# Edits to a minibinder against an Atopostipes lipoprotein

The target was the major membrane immunogen of Atopostipes, a membrane-anchored lipoprotein: MKKFLSVLFLSSALVLTGCGNEEAPEETPEDTAEDVQDDTTVETTEGLQDGSYRVEDLNFGETGWKEALEVTVADGEITEATWESKDEDGNDKIDDEDYQETMTNVDGLGPQDFIPDLEGQLVEKQDPADVEVVSGATHTSEKFQDYAQQLVDAAEEGNTETIEVDNAE

The starting design was a 67-residue minibinder: MSKIEQIFKKLINPDISFNFSEEEIEELYKIILEQIKNGKVPKELKGYSPKELKKKLHKFYSAIIKN

Here is the predicted structure of the unmutated complex.
């Protein structure tokens, strides 16, 4: 099973050119017409460019929260995701114990539960489209998915300029 | 006691459970916001500024409706 390495190794059949000089690396035989480097199907090369990417609200929303998502890409993967919801005093919703208690009494969970859930899902699943809505936090989940997609698109291009969303209305 | 009074009490004691529908909260939110602006709040909340009460109301509404 983990011996699929041998399959990968199976490319020793790349002696197609018969050949001697196979040091795959050093001579990347771009040449050999059979150049299997085709690498043919490189479905594994979908890579995000390493760096930090951020998207944020330009304005506070109706209920006084300004939200942002920041992701870190390392080795072509999202390794960290941080969702922020800050009030005008700079306090984060996840640290607001009154908010947590109030929401928990109504929905059975609060920001200390659904924010780490969304962040963890993105890191685990990598694709924003695979992040599932957290019941009770539908608005945040959908916004998270949208912001994560914008950051994945930016990371595919290596564009680390902070994205500002005009949420004036 | 009225539903409006119940919400005012929850603004200063968030661990109190309540039983309002989303529809009721949306209606009452606007009424309560107007009462805060006009200084028409229960005696036990007179020690809070209108700005403080509006912030508490917005957070309460957010926690219940806009997640």
């Amino acid at each position: 099973m983990k011996k699929f390495l041998s399959v990968l190794f199976l490319s020793s059949a790349l002696v197609l050119t018969g050949c001697g000089n196979e040091e795959a690396p050093e001579e990347t035989p771009e040449d050999t017409a059979e150049d299997v480097q085709d690498d043919t199907t490189v479905e594994t090369t979908e890579g995000l460019q390493d760096g930090s990417y951020r998207v944020e609200d330009l304005n506070f929303g109706e209920t006084g929260w300004k939200e942002a998502l920041e992701v870190t890409v390392a080795d072509g993967e999202i390794t960290e995701a941080t969702w922020e919801s800050k009030d005008e005093d700079g306090n984060d919703k996840i640290d607001d114990e009154d908010y947590q208690e109030t929401m928990t009494n109504v929905d059975g969970l609060g920001p200390q539960d659904f924010i780490p859930d969304l962040e963890g899902q993105l890191v685990e699943k990598q694709d924003p489209a695979d992040v599932e809505v957290v019941s009770g936090a539908t608005h945040t989940s959908e916004k998270f998915q949208d912001y994560a997609q914008q950051l994945v698109d930016a990371a595919e291009e290596g564009n680390t300029e902070t994205i500002e969303v005009d949420n004036a209305e | 006691m009225s539903k409006i009074e119940q919400i005012f009490k929850k603004l200063i004691n968030p661990d109190i459970s309540f039983n309002f529908s989303e529809e009721e909260i949306e209606e009452l939110y606007k009424i309560i916001l107007e009462q805060i602006k006009n200084g028409k709040v229960p005696k036990e909340l007179k020690g809070y500024s209108p700005k403080e009460l509006k912030k508490k109301l917005h957070k309460f509404y957010s926690a219940i409706i806009k997640n």

The site centered on a helical stretch of the target bearing Y99, T102, M103 and V106. Around it lay T63 and W65, an acidic group comprising D87, D89 and D96, and the segment from T138 to T140. The starting binder met this surface mainly through its third helix and C-terminal tail.

All structures were predicted, and every statement about binding rests on their computed interfaces rather than on experiment. Each mutant was compared with the parent, meaning the best design up to that point.

## 1. S62→T and A63→T

This mutant was predicted to bind more weakly than the parent. Binder S62 had hydrogen-bonded to target W65 and Y99, while binder A63 lay against target Y99, T102 and M103. The mutant could not be placed reliably on the target. Branched threonines may have crowded this close-fitting stretch of helix, though their effects could not be separated.

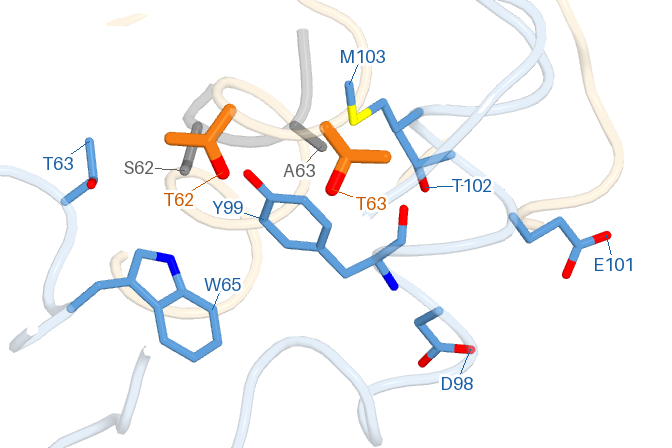
S62→T and A63→T laid onto the parent's pose near target W65, Y99 and T102, with old side chains in gray, new ones in orange and target residues in blue. Here and below, any dashes link polar atoms that lie close in one sampled model; only those that persist from model to model count as bonds in the text.

## 2. A63→L

Predicted affinity was lower with A63→L, and again no dependable binding arrangement emerged. The binder's alanine had brought its backbone close enough to hydrogen-bond with target Y99. The space among target Y99, T102 and M103 probably accommodated a methyl group and little more.

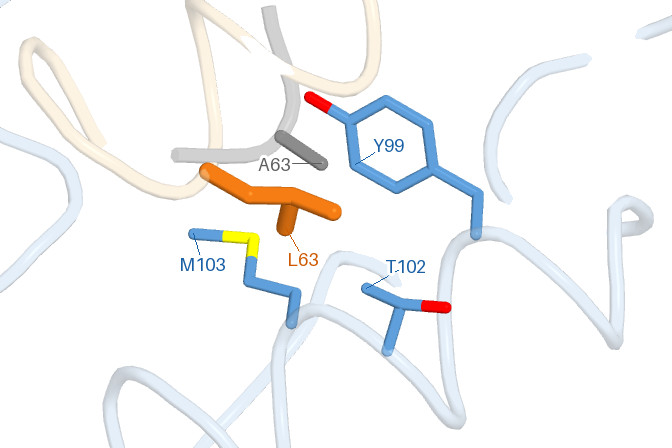
A63→L beside target Y99, T102 and M103.

## 3. K55→E, F60→Y and Y61→L

The calculation disfavored these edits and left the binder's position uncertain. Binder K55 had formed salt bridges with target D87 and D89, which a glutamate would be expected to repel. However, binder Y61 had rested on target T63 and binder F60 had grazed target T102, so the charge reversal was only one possible cause.

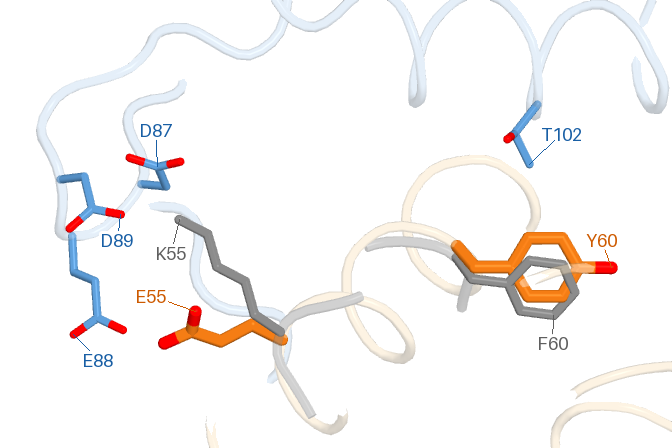
K55→E and F60→Y laid onto the parent's pose near target D87, D89 and T102.

## 4. I16→L and K66→E

The mutant scored level with the parent and was not retained. Neither residue at binder position 16 engaged the target steadily. Binder E66, unlike the peripheral lysine, packed on target M103 and hydrogen-bonded along T138 to T140. Meanwhile, binder N67 lost its hydrogen bond to target Y99, and binder F18 and A63 lost some packing. Gains and losses apparently canceled.

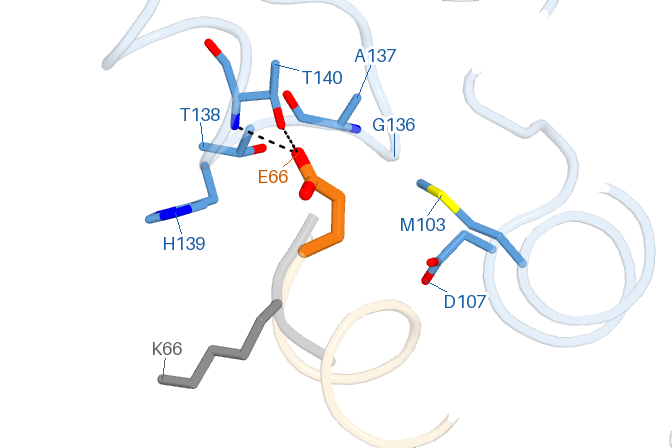
K66→E beside target M103 and the segment from G136 to T140.

## 5. D15→S and E22→K

Together these edits were expected to enhance affinity, and the mutant became the parent. Binder D15 had sat near the like charge of target E101, whereas serine made no lasting contact. In the second helix, binder K22 reached where glutamate had not, packing on target V106 and forming a salt bridge with D107. Both edits plausibly suited the acidic surface.

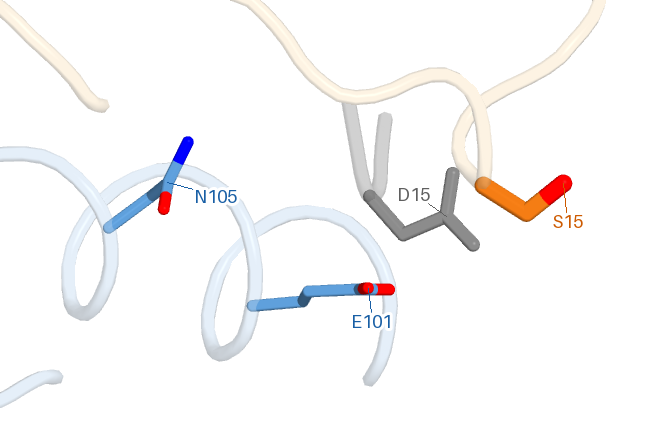
D15→S near target E101 and N105.

## 6. P14→S, K55→N and N67→L

Predicted affinity was far lower for this mutant, which had no trustworthy placement. Binder P14 had packed on target D98, and binder K55 had paired with target D89. Binder N67 had hydrogen-bonded to target Y99 and, backbone to backbone, to T138 through T140. Losing a rigid proline, a positive charge and a polar amide at once left the cause unresolved.

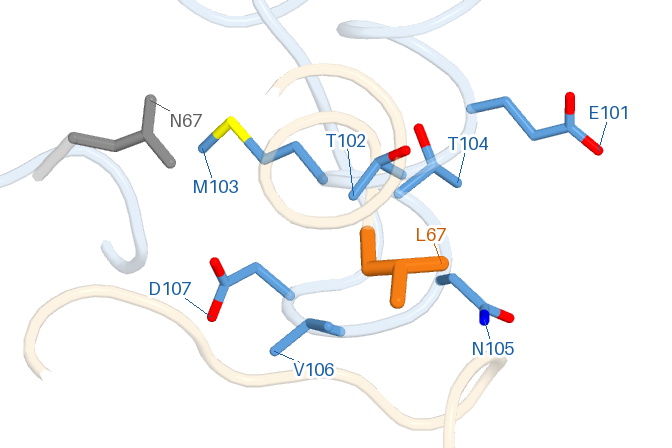
N67→L laid onto the parent's pose beside target E101 to D107.

## 7. A63→T and I64→M

This pair scored far below the parent. Binder A63 had fitted against target Y99 and T102, with binder I64 covering target T102 and V106, but the mutant yielded no credible complex. The result agreed with a shortage of room at binder position 63, although the longer, more flexible methionine may also have contributed.

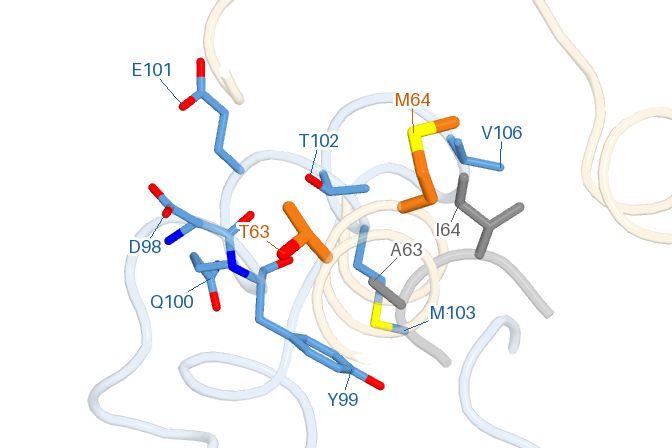
A63→T and I64→M laid onto the parent's pose near target Y99, T102, M103 and V106.

## 8. S62→D

With S62→D the binder was predicted to bind more tightly, and the edit was carried forward. Aspartate kept serine's hydrogen bonding to target Y99, exchanged the bond to W65 for one to T63, and added a salt bridge with K93. Binder N67 also gained contact with target F114, although binder K59 lost target D87. A short acidic side chain seemed to suit this basic spot on a largely acidic surface.

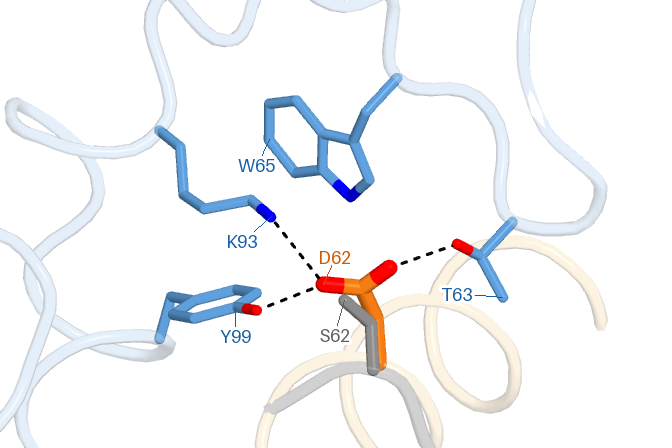
S62→D among target T63, W65, K93 and Y99.

## 9. F18→Q

Predicted affinity was essentially unchanged by F18→Q, and the parent was kept. The binder's phenylalanine had lain against target V106, while glutamine found no regular partner. That aromatic contact therefore appeared dispensable.

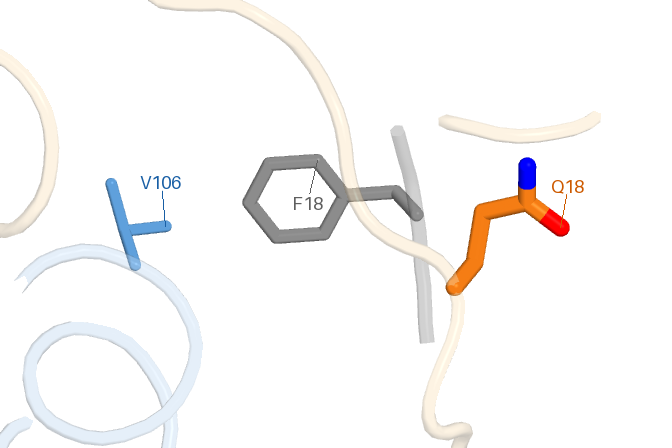
F18→Q near target V106.

## 10. K22→L and K30→W

These edits were expected to reduce affinity. Leucine at binder position 22 gave up the salt bridge with target D107 and made no stable contact in its place. Binder W30 only brushed target E62, where the lysine had been unengaged. The lost ion pair was a likely cause, though both edits removed positive charge.

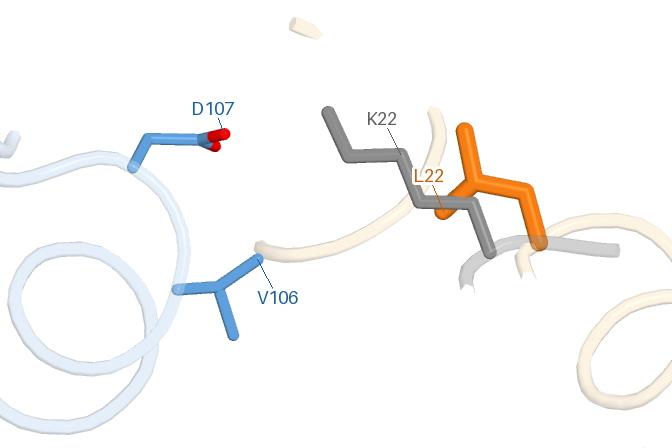
K22→L near target V106 and D107.

## 11. Y29→G and H58→I

The mutant scored below the parent. Binder I58 packed on target T63 as histidine had, while G29 lost the tyrosine's marginal contact with target E62. Binder D62 also ceased to pack on target W65. These small differences explained little; glycine may have destabilized the binder's second helix.

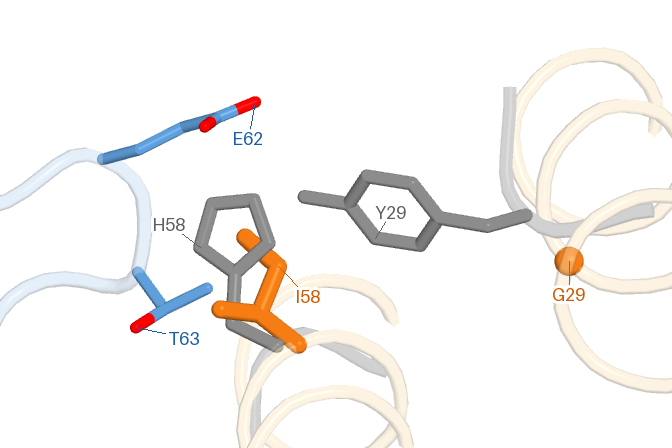
H58→I and Y29→G near target E62 and T63.

## 12. N67→H

The calculation showed no real preference between N67→H and the parent, which was retained. Histidine gave up asparagine's hydrogen bonds to target Y99 and T140 but formed others to D107 and the G136 backbone. Packing on target M103 and backbone pairing with T138 and H139 survived, suggesting that either polar residue could hold the binder's terminus in place.

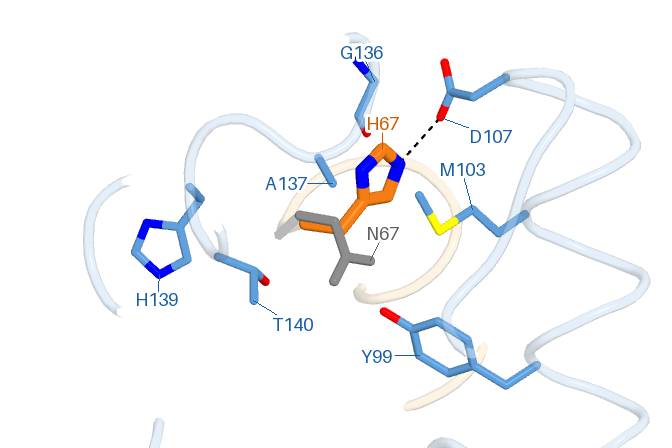
N67→H near target Y99, M103, D107, G136 and H139.

## 13. F18→K and H58→N

Predicted affinity was higher for this mutant, which became the parent. Binder K18 lacked phenylalanine's contact with target V106, and binder N58 packed on target T63 much as histidine had. Elsewhere, binder K59 regained its salt bridge with target D87. Added positive charge may have helped, but the contacts at the edited positions did not account for the gain.

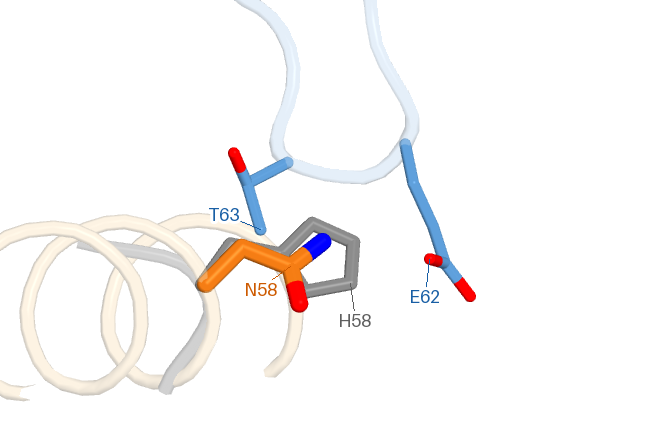
H58→N near target E62 and T63.

## 14. I64→V and K66→L

The binder was predicted to bind more weakly with these edits. The shorter valine at binder position 64 still reached target V106 but no longer T102. Binder L66 settled on target T63, which lysine had only skimmed, and binder K55 lost a salt bridge with target E88. Reduced coverage of the target helix was one plausible cost.

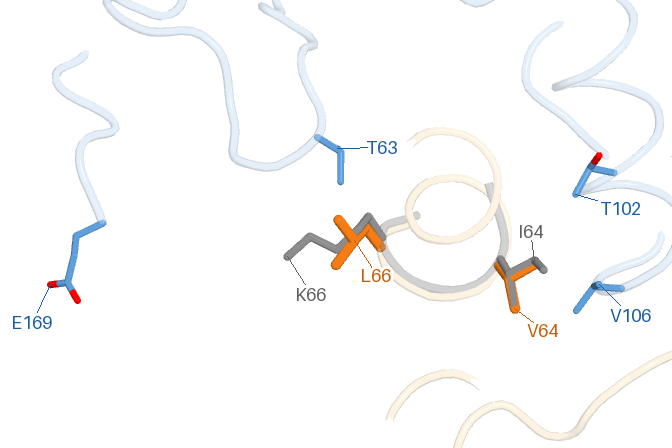
I64→V and K66→L near target T63, T102 and V106.

## 15. P14→L, F20→M and K59→L

This combination was strongly disfavored by the calculation, and the binder shifted on the target. Binder K59 had packed on target W65 and paired with D87 and D96; leucine instead lay on target D98, Y99 and T102. Binder L14 and M20 moved from target D98 and V106 toward L10 and A13, in the target's hydrophobic N-terminal stretch. Binder K22 also lost target D107. The new nonpolar contacts apparently could not replace the original arrangement.

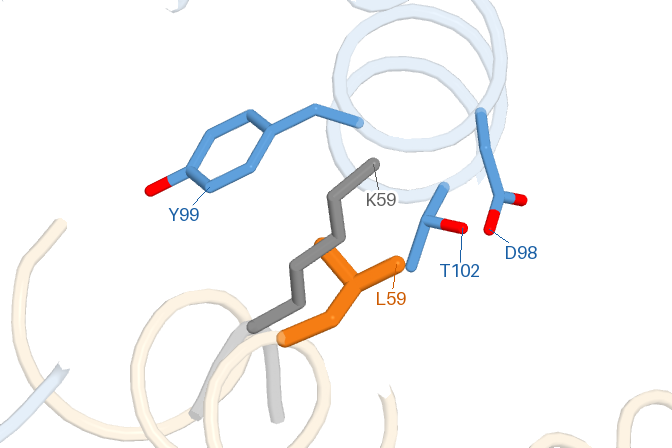
K59→L near target D98, Y99 and T102, with the parent laid onto the new pose.

## 16. S17→V, F20→V and G47→K

The mutant scored above the parent and replaced it. Binder V17 packed on target T102 and made a backbone hydrogen bond to N105, where serine had been unengaged. Binder V20 sat on target V106, which phenylalanine had scarcely reached, and binder P14 gained contacts with target E101 and N105. Position 47 of the binder remained without a steady partner. Compact valines may have seated the loop more closely, although no edit was tested alone.

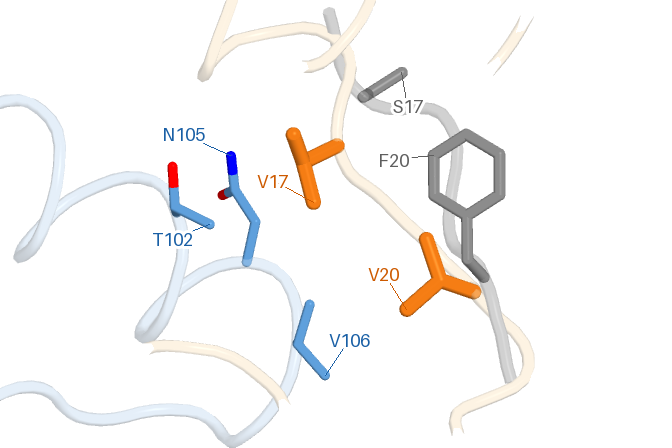
S17→V and F20→V beside target T102, N105 and V106, with the parent laid onto the new pose.

## 17. P14→H

This single edit was expected to reduce affinity sharply. The binder's proline had packed on target D98 and E101, with its backbone bonded to N105. Histidine hydrogen-bonded to target T102 instead, and binder V17 and V20 lost their packing on the target helix. Proline probably shaped the whole loop, consistent with the low scores of the earlier mutants carrying serine or leucine here.

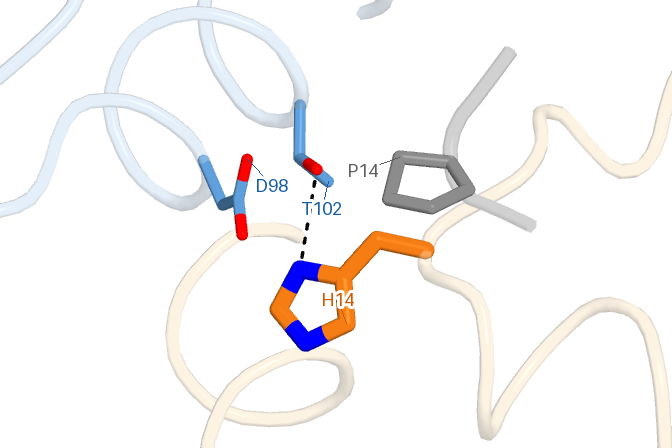
P14→H near target D98 and T102, with the parent laid onto the new pose.

## 18. D62→E and K66→I

Predicted affinity was lower for this pair. Binder E62 kept the salt bridge with target K93 but lost aspartate's hydrogen bonding to Y99 and approached the like charge of target E67. Binder I66 packed on target H139, giving up a salt bridge that lysine had formed with target E62. The backbone bond from binder A63 to target Y99 also disappeared, suggesting a less snug helix.

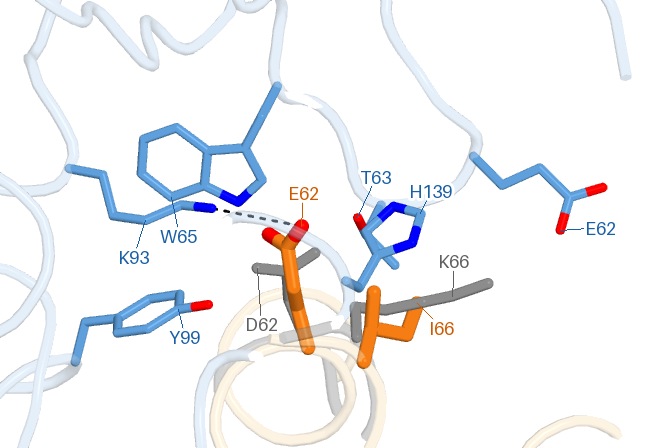
D62→E and K66→I near target E62, K93, Y99 and H139.

## 19. K55→S, K59→R and D62→E

The mutant was predicted to bind much more weakly. Binder S55 lost the salt bridges with target D87 and D89, although binder R59 kept the pairing with target D96 and added D87. Binder E62 still reached target K93, but the backbone bonds from binder positions 62 and 63 to target Y99 were again absent. The longer acid may have displaced the helix, compounding the loss of the lysine at position 55.

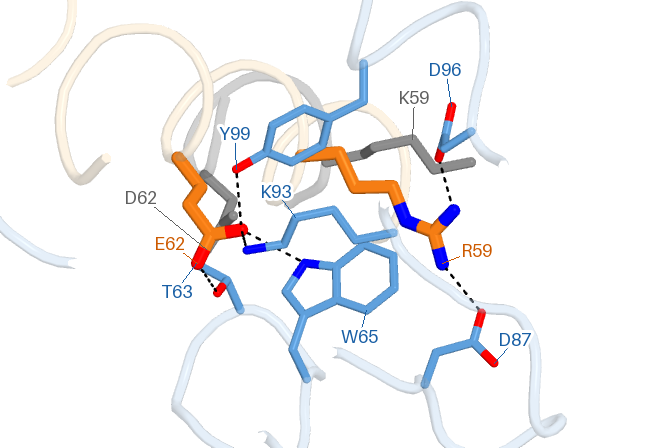
D62→E and K59→R near target D87, K93, D96 and Y99.

## The final design and what the target favored

The best design overall was mutant 16: MSKIEQIFKKLINPSIVKNVSKEEIEELYKIILEQIKNGKVPKELKKYSPKELKKKLNKFYDAIIKN

It carried D15→S, S17→V, F18→K, F20→V, E22→K, G47→K, H58→N and S62→D. Its predicted affinity was far higher than that of the starting design, and its interface was modeled with confidence.

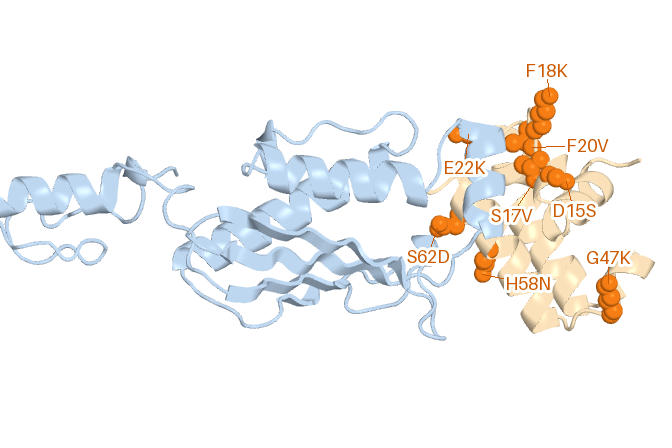
The final complex, with the target in pale blue, the binder in pale orange and side chains that differed from the start as orange spheres.

At the center of the site, the predictions favored a binder helix held close to target Y99. This called for aspartate at binder position 62 to meet target K93, alanine at 63, and isoleucine at 64 across target T102 and V106. A polar residue at binder position 67, asparagine or histidine, accompanied backbone pairing with target T138 and H139.

Around this center, the favored design placed lysines at binder positions 22, 55, 59 and 66, opposite target D107, D87 and D89, D96, and E62 respectively. Its loop followed the target helix with proline at 14 and compact valines at 17 and 20, and needed no aromatic residue at 18.

The clearest changes to avoid, according to the calculations, were enlarging binder A63 and replacing P14. Lengthening D62 to glutamate, removing K22, K55 or K59, and placing a hydrophobic residue at 66 also accompanied lower predicted affinity, though only in combination with other edits.